The target is the FKBP-type PPIase domain of trigger factor from Trichlorobacter lovleyi.

Target sequence: GMVLTVDFSFAVPGYPEEETSGKDASVEVGNGRLLPGLEEGLIGMALGETKDITVTMPDDNPNKELAGKPGVFTVTLKEIKKKELP

Starting nanobody, numbered sequentially along the chain: QVQLVESGGGLVQAGGSLRLSCAASGRSVSDLSMGWYRQAPGKQRELVAAITERGRAYYGDFVKGRFTISRGNAKNTVYLQMNSLSVEDTAVYYCAATEIPLFLLLTLRDSSFDYWGQGTQVTVSS

Backbone model:
Amino acid sequence: GMVLTVDFSFAVPGYPEEETSGKDASVEVGNGRLLPGLEEGLIGMALGETKDITVTMPDDNPNKELAGKPGVFTVTLKEIKKKELP
Amino acid sequence: QVQLVESGGGLVQAGGSLRLSCAASGRSVSDLSMGWYRQAPGKQRELVAAITERGRAYYGDFVKGRFTISRGNAKNTVYLQMNSLSVEDTAVYYCAATEIPLFLLLTLRDSSFDYWGQGTQVTVSS
């Protein structure tokens, strides 16, 4: 899989954006751990690109205020690395 | 690599309290998403509490306000304060961590965490 460095934010009305955002976050794609739709939206992004990715939060999301709700991630791709695993 | 060491478990009477500690090394707890899981005999491992790198806490439904997860950045340690304990809380409690921001994870199942402690036994007597 690939490891990306991203800035992201997720807008939810009435919910503090600092709680749903990150800067220079390391995320691995291709291992099935990311939110549905988020990984698919990240694939094919160019370095330096900012993209809006629509995601519906799973019904079993641990944050009950977000579970099952649609929202939009705004993501900036800052770095792409290939994860070398044995 | 991240290493996690739990402590603070033991025997306690029903209605009592315990405070579990999870000392981390290899990374700052402020850069990790961390959680506590428990496994009772014959049961699946279940989420007790999780805390994001920004300090937001999540709890399993069975906690019902009795437990509090917190972070001590100066000691690079995450804590679980357990109050109003009952015999149903008897289990091995595990500390877990991941470098992935908790908000981005599909689930808070044990498969979402990369690093695990060895566990500490909590036994609640009636």
């Amino acid at each position: 899989g690939m490891v990306l460095t991203v800035d992201f934010s997720f807008a939810v009305p009435g919910y503090p954006e600092e709680e749903t955002s990150g800067k220079d976050a390391s995320v691995e794609v291709g291992n099935g751990r990311l939110l549905p739709g988020l990984e698919e939206g990240l694939i094919g992004m160019a370095l330096g690109e900012t993209k809006d990715i629509t995601v519906t939060m799973p019904d079993d999301n641990p944050n009950k205020e977000l579970a099952g709700k649609p929202g939009v991630f705004t993501v900036t791709l800052k770095e792409i690395k290939k994860k070398e695993l044995p | 690599q991240v290493q996690l060491v739990e402590s603070g478990g033991g025997l306690v009477q029903a209605g009592g309290s315990l405070r579990l500690s999870c000392a981390a090394s290899g990374r700052s707890v402020s850069d990790l998403s961390m959680g506590w899981y428990r496994q009772a005999p014959g049961k699946q491992r279940e989420l007790v509490a999780a805390i994001t790198e920004r300090g937001r806490a999540y709890y399993g439904d069975f906690v019902k306000g009795r437990f509090t997860i917190s972070r001590g950045n100066a000691k690079n340690t995450v804590y679980l304060q357990m109050n109003s304990l009952s015999v149903e809380d008897t289990a091995v409690y595990y500390c877990a961590a991941t470098e992935i921001p908790l908000f981005l994870l599909l689930t808070l199942r044990d498969s979402s965490f990369d690093y695990w402690g060895q566990g500490t036994q909590v036994t609640v007597s009636s």

However plausible, the structures and binding effects described here are computed predictions, not measurements.

The first candidate carries p.Phe103Ile in CDR3 and scores level with the starting nanobody, which remains the current lead. Phe103 rests against target Phe10, Thr20, Met57, Leu66 and Phe73, whereas the smaller isoleucine meets the strand residues Phe8, Phe10 and Phe73. The binder's CDR2 contacts also rearrange. One set of hydrophobic contacts appears to be traded for another of similar value.

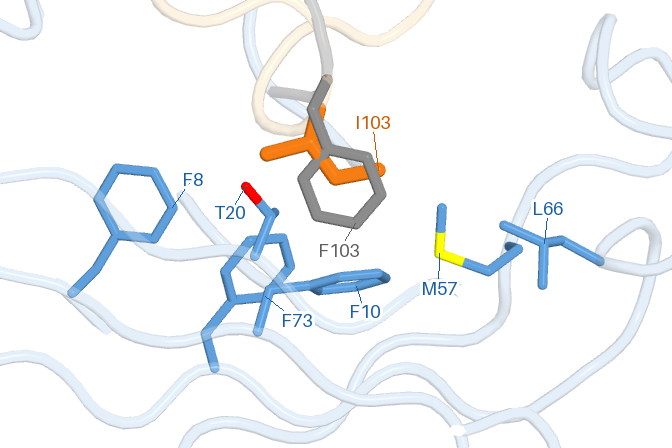
The replacement p.Phe103Ile, with the old side chain gray, the new one orange and target residues, including Phe8, Phe10 and Phe73, blue. Each close-up shows one of several predicted models, with close polar atoms joined by dashes; the text follows the consensus of the predictions, so the two can differ.

With p.Thr107Asn, also in CDR3, predicted affinity is higher, and this candidate becomes the current lead. Thr107 only grazes target Asp60, and the asparagine has no consistent partner in this model, so the contacts do not explain the gain.

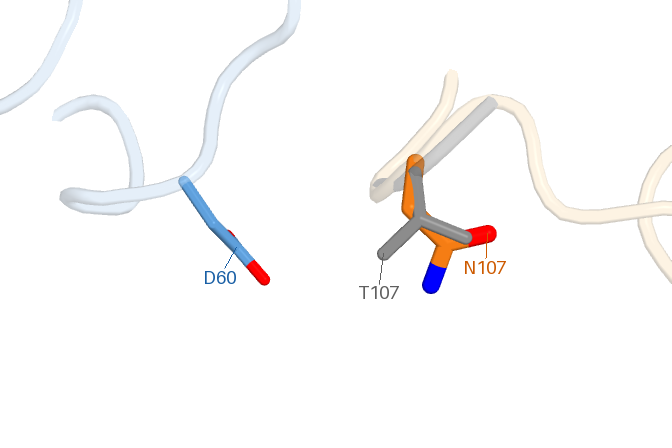
The replacement p.Thr107Asn beside target Asp60.

The CDR3 replacement p.Leu104Met is expected to enhance affinity and is carried forward. Methionine preserves the leucine's packing against target Phe8, Leu38 and Phe73, along with the main-chain hydrogen bond to Leu35, and also reaches Val27. Its longer, more flexible side chain probably fills this hydrophobic pocket better. Elsewhere, binder Arg54 gains a hydrogen bond to the backbone of target Ser21, while binder Leu105 loses its packing against target Arg33.

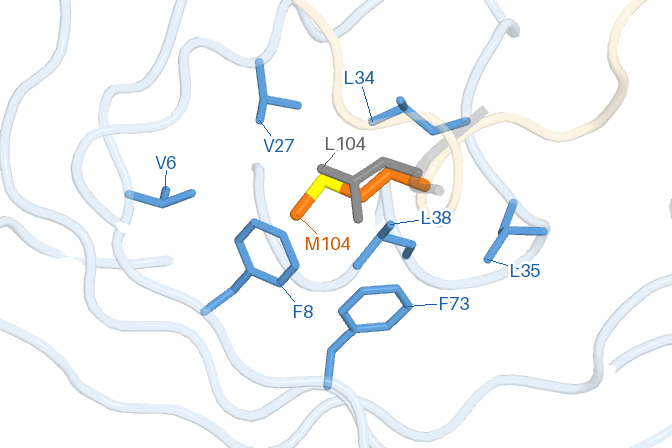
The replacement p.Leu104Met among target Phe8, Val27, Leu35, Leu38 and Phe73.

Introducing p.Ser112Ala into CDR3 leaves predicted affinity essentially unchanged, and serine stays. Both residues bond to target Arg33 through their backbone, which may be why the hydroxyl is dispensable.

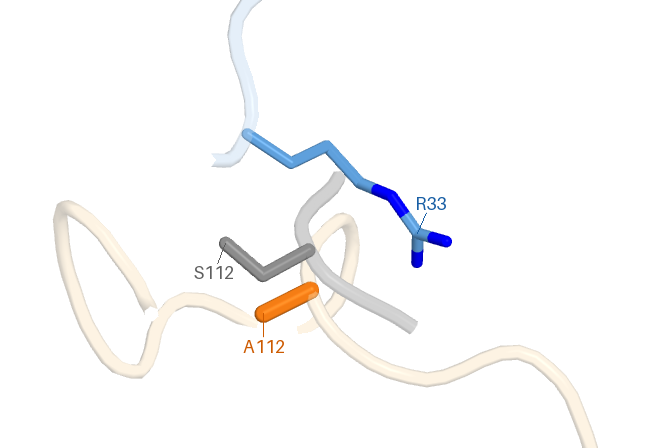
The replacement p.Ser112Ala beside target Arg33.

A candidate bearing p.Leu106Arg in CDR3 matches the current lead in silico and is not kept. Arginine retains the main-chain hydrogen bond with target Arg33 and the packing against Pro36, and adds a bond to the Gly32 backbone. Shifts elsewhere, including lost contact between binder Phe103 and target Leu66, may offset that addition.

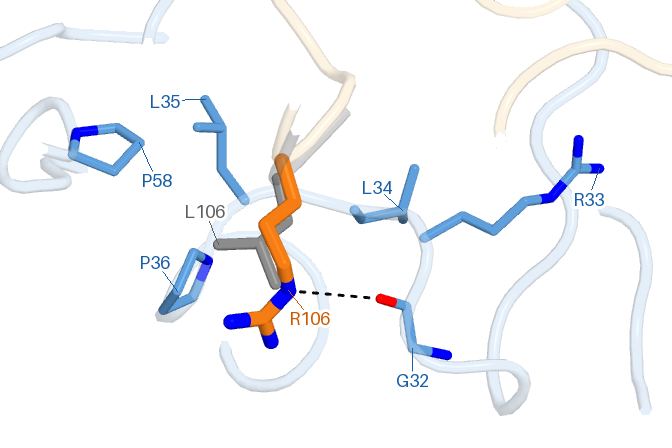
The replacement p.Leu106Arg with target Gly32, Arg33 and Pro36.

The CDR3 pair p.Ile100Leu/p.Leu108Thr scores far below the current lead and is discarded. Beforehand, binder Ile100 lies against target Leu34 and binder Leu108 against target Pro62; afterwards, the nanobody cannot be placed reliably. Altered branching at one hydrophobic contact and added polarity at the other could both do harm, and their effects cannot be separated.

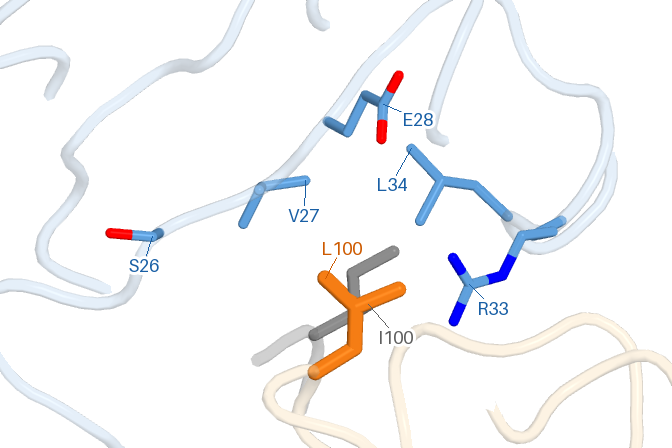
The replacement p.Ile100Leu near target Val27, Glu28, Arg33 and Leu34.

No clear change in affinity is predicted for p.Phe113Arg in CDR3, so phenylalanine is retained. Either side chain merely brushes target Arg33, suggesting a peripheral position that tolerates quite different chemistry. A new hydrogen bond from binder Tyr58 to target Tyr15 brings no evident benefit.

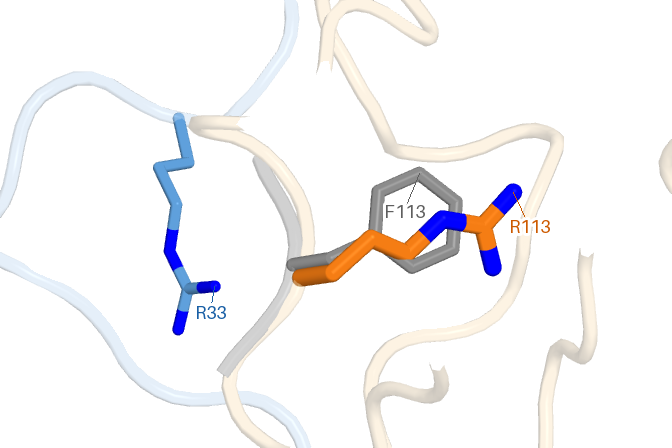
The replacement p.Phe113Arg next to target Arg33.

In CDR2, p.Arg56Glu is expected to reduce affinity and is set aside. Arg56 forms salt bridges with target Glu19 and Glu65, and both packs against and hydrogen-bonds to Tyr15. Glutamate keeps none of this, making only marginal contact with target Glu17. This acidic patch seems to prefer a positive partner, and new contacts from binder Arg54 and Tyr58 do not make up the loss.

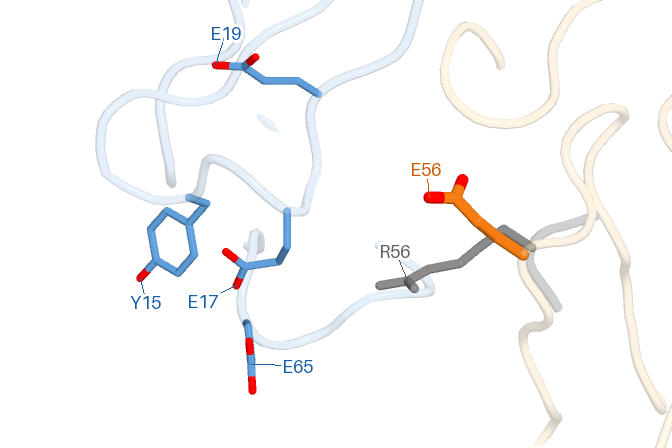
The replacement p.Arg56Glu with target Tyr15, Glu17, Glu19 and Glu65.

Predicted affinity is much lower with p.Ile100Glu in CDR3, and isoleucine stays. Packing against target Leu34 gives way to contact with Val27, a hydrogen bond to the Glu28 backbone and a salt bridge with Arg33. However, the new carboxylate also sits near that of target Glu28. Repulsion, the cost of stripping water from a charge and the lost hydrophobic contact plausibly outweigh the added polar bonds.

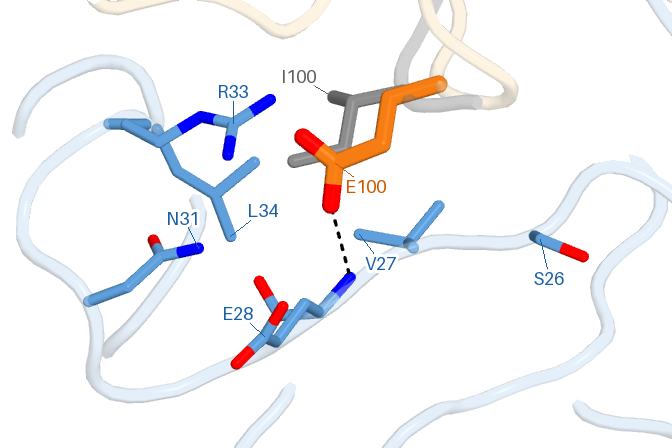
The replacement p.Ile100Glu among target Val27, Glu28, Arg33 and Leu34.

The candidate p.Tyr58Leu/p.Leu105Phe, spanning CDR2 and CDR3, underperforms severely in silico and is dropped. In the current lead, Tyr58 leans on target Asn63, while Leu105 only skims target Arg33 and Leu35. The candidate yields no dependable model of the complex, so the cause could be the ring removed, the ring added, or both.

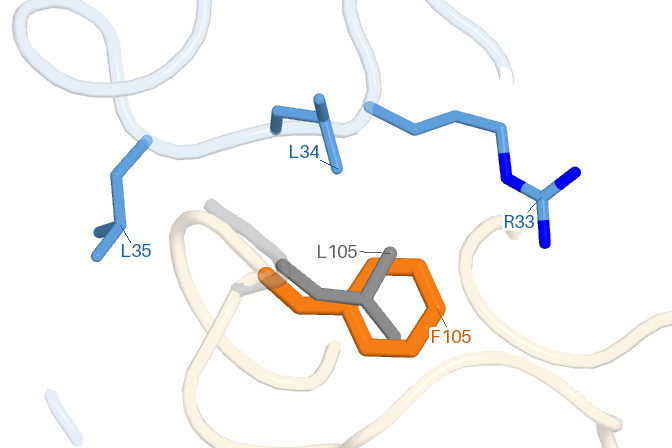
The replacement p.Leu105Phe near target Arg33, Leu34 and Leu35.

On its own, p.Leu105Glu scores far below the current lead and is rejected. Again, no trustworthy binding arrangement emerges. The leucine's faint target contacts do not account for so large an effect. It may instead support the shape of CDR3, a role that a charged residue, and perhaps a bulkier ring, would fill poorly.

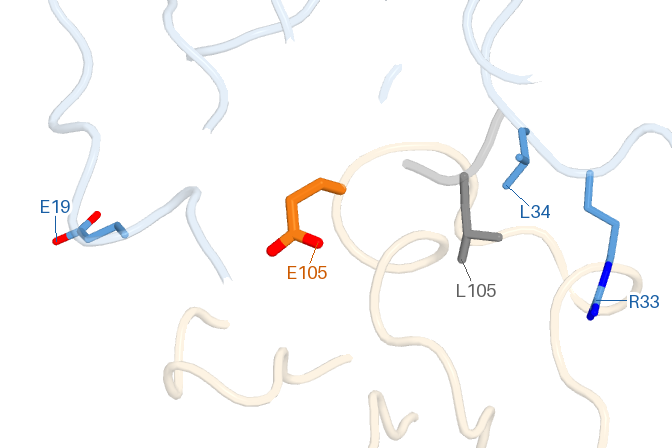
The replacement p.Leu105Glu, overlaid on the earlier design's pose, with target Glu19, Arg33 and Leu34.

Applied to a binder that now contains Met104 and Asn107, p.Phe103Ile outperforms the current lead in silico and is adopted. Here Phe103 contacts only target Thr20 and Leu66, whereas isoleucine engages Phe8, Phe10, Thr20 and Phe73. Binder Arg56 also moves its salt bridge from target Glu19 to Glu18. The same replacement is neutral in the starting nanobody, where phenylalanine already reaches the target's aromatic cluster. The neighbouring methionine may change which shape fits best.

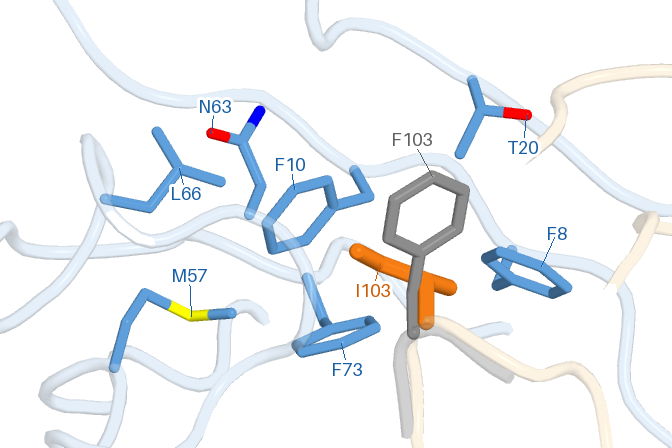
The replacement p.Phe103Ile among target Phe8, Phe10, Thr20, Leu66 and Phe73.

In this background, p.Ser112Ala scores on a par with the current lead and is not taken up. The backbone hydrogen bond to target Arg33 persists, consistent with a contact that needs little from the side chain.

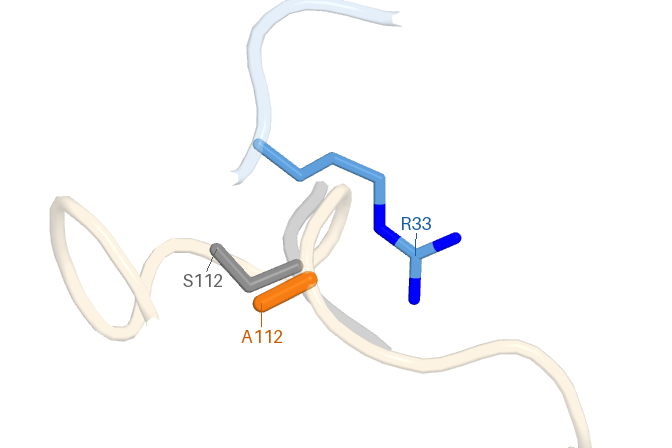
The replacement p.Ser112Ala with target Arg33.

Affinity is expected to hold steady with p.Leu106Tyr, so leucine remains. Tyrosine reproduces the main-chain bond with target Arg33 and the packing against Pro36 and Pro58, but its ring and hydroxyl find no additional partner on these loops.

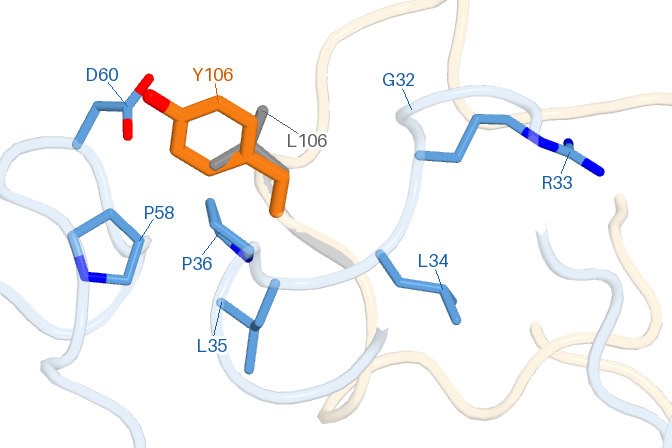
The replacement p.Leu106Tyr near target Arg33, Pro36 and Pro58.

At the same position, p.Leu106Arg scores above the current lead and takes its place. Arginine gives up target Pro58, keeps the Arg33 and Pro36 contacts, and gains a salt bridge with Asp60 and a hydrogen bond from its own backbone to Asn61. The charge pairing is a likely source of the gain, since it is absent from the earlier, neutral arginine candidate, which differs in sequence only by having Phe103.

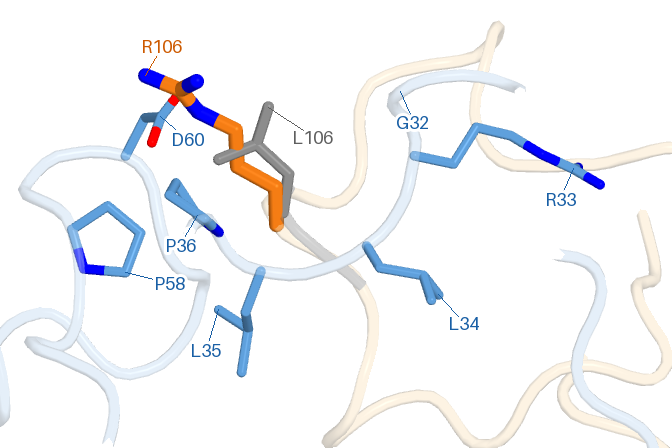
The replacement p.Leu106Arg with target Arg33, Pro36, Pro58 and Asp60.

The CDR2 charge reversal p.Arg54Asp performs comparably to the current lead in silico and is not retained. Hydrogen bonds to the backbone and side chain of target Ser21 are exchanged for bonding to Thr20. Unlike binder Arg56, this residue has uncharged partners, which may explain why either charge serves.

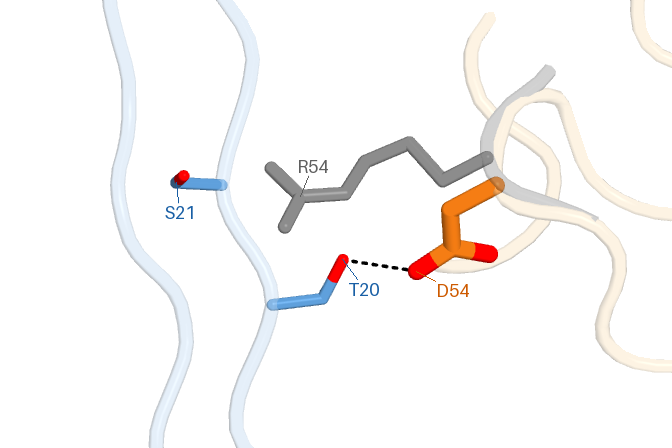
The replacement p.Arg54Asp beside target Thr20 and Ser21.

For p.Leu108Val in CDR3, predicted affinity is lower, and leucine is kept. Both side chains touch target Pro62, but binder Ile100 loses its contact with target Leu34. The shorter, beta-branched valine may reach the proline only by shifting the rest of the loop.

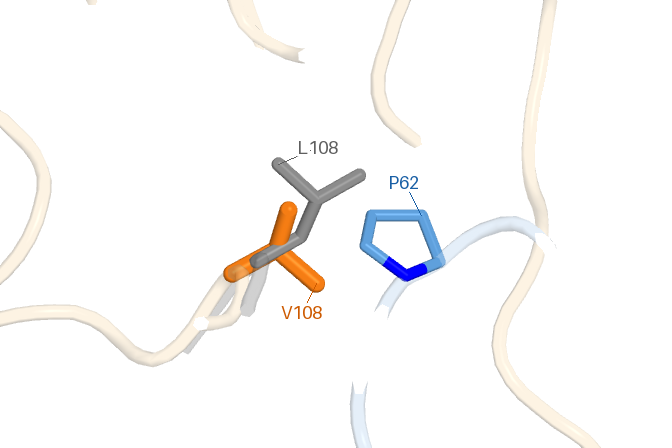
The replacement p.Leu108Val next to target Pro62.

Near the end of CDR3, p.Phe113Thr/p.Asp114Trp is expected to reduce affinity sharply and is discarded. Asp114 forms a salt bridge with target Arg33, despite lying near Glu28, whereas tryptophan finds no stable partner. Thr113 settles against target Arg33, but binder Ser112 loses its bond to that residue, and binder Ile100 parts from target Leu34. The lost salt bridge is a reasonable suspect, although neither replacement is tested alone.

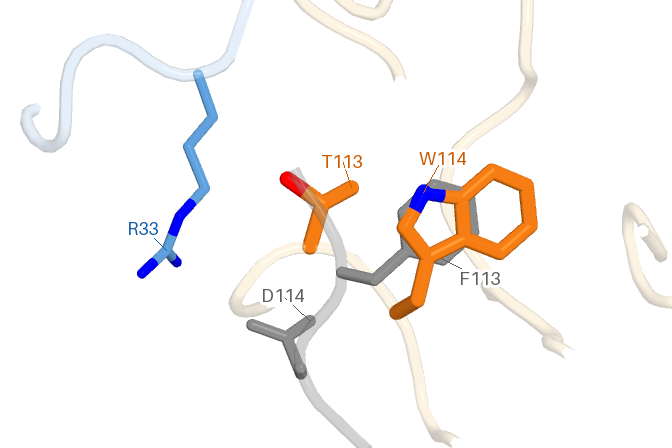
The replacements p.Phe113Thr/p.Asp114Trp with target Arg33.

Combining p.Leu102Ile/p.Ser112Ala in CDR3 gives a candidate that outperforms the current lead in silico, and both replacements are kept. Position 102 has no persistent target contact before or after, and Ala112 maintains the backbone bond to target Arg33. Elsewhere, binder Arg56 gains a hydrogen bond to target Asn63, and binder Arg106 now also packs against target Asp60, suggesting an indirect effect on loop shape. Alanine alone is neutral in earlier backgrounds, but Ile102 is never isolated, so the credit belongs to the pair.

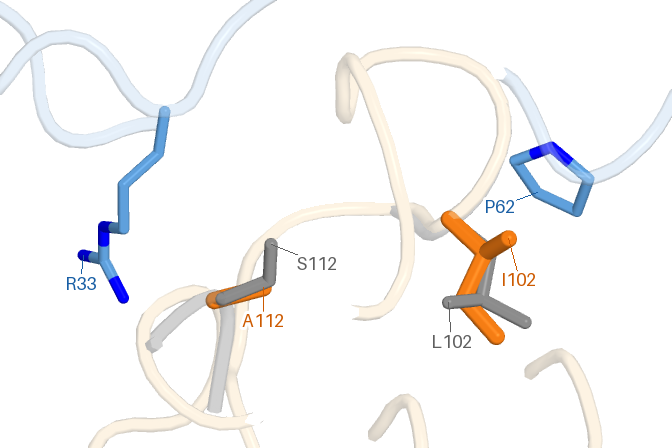
The replacements p.Leu102Ile/p.Ser112Ala with target Arg33 and Pro62.

The best design overall carries p.Leu102Ile/p.Phe103Ile/p.Leu104Met/p.Leu106Arg/p.Thr107Asn/p.Ser112Ala. It scores far above the starting nanobody, and its interface is predicted with confidence.

Its sequence is: QVQLVESGGGLVQAGGSLRLSCAASGRSVSDLSMGWYRQAPGKQRELVAAITERGRAYYGDFVKGRFTISRGNAKNTVYLQMNSLSVEDTAVYYCAATEIPIIMLRNLRDSAFDYWGQGTQVTVSS

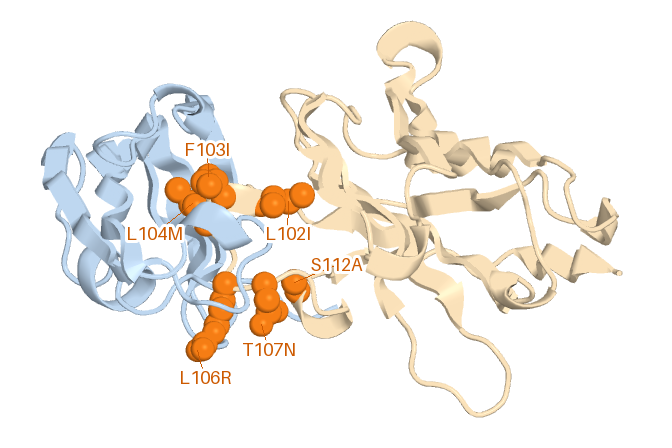
The whole final complex, with the target pale blue, the binder pale orange and side chains that differ from the start as orange spheres.

The predictions favor a binder whose CDR3 lays hydrophobic side chains against the target's Phe8, Phe10, Val27, Leu38 and Phe73. Flexible methionine suits binder position 104 and, alongside it, compact isoleucine suits 103, with Pro101 packing nearby. Ile100 and Leu108 flank this core, covering target Leu34 and Pro62 respectively. Leucine is preferred at 105 despite its modest contacts, as is asparagine at 107, which hydrogen-bonds to target Asp60 in the final model.

Around the core, the models favor complementary charges: binder Arg56 toward the acidic patch around target Glu18 and Glu19, binder Arg106 toward target Asp60, and binder Asp114 toward target Arg33. Backbone hydrogen bonds from binder positions 104, 106 and 112 hold the target's Arg33 to Leu35 loop, while binder positions 54, 112 and 113 tolerate the single replacements tried. The predictions argue against glutamate at 56, 100 or 105, a shorter side chain at 108 and, less certainly, giving up Tyr58 or Asp114. They also favor retesting a neutral replacement once its neighbours have changed.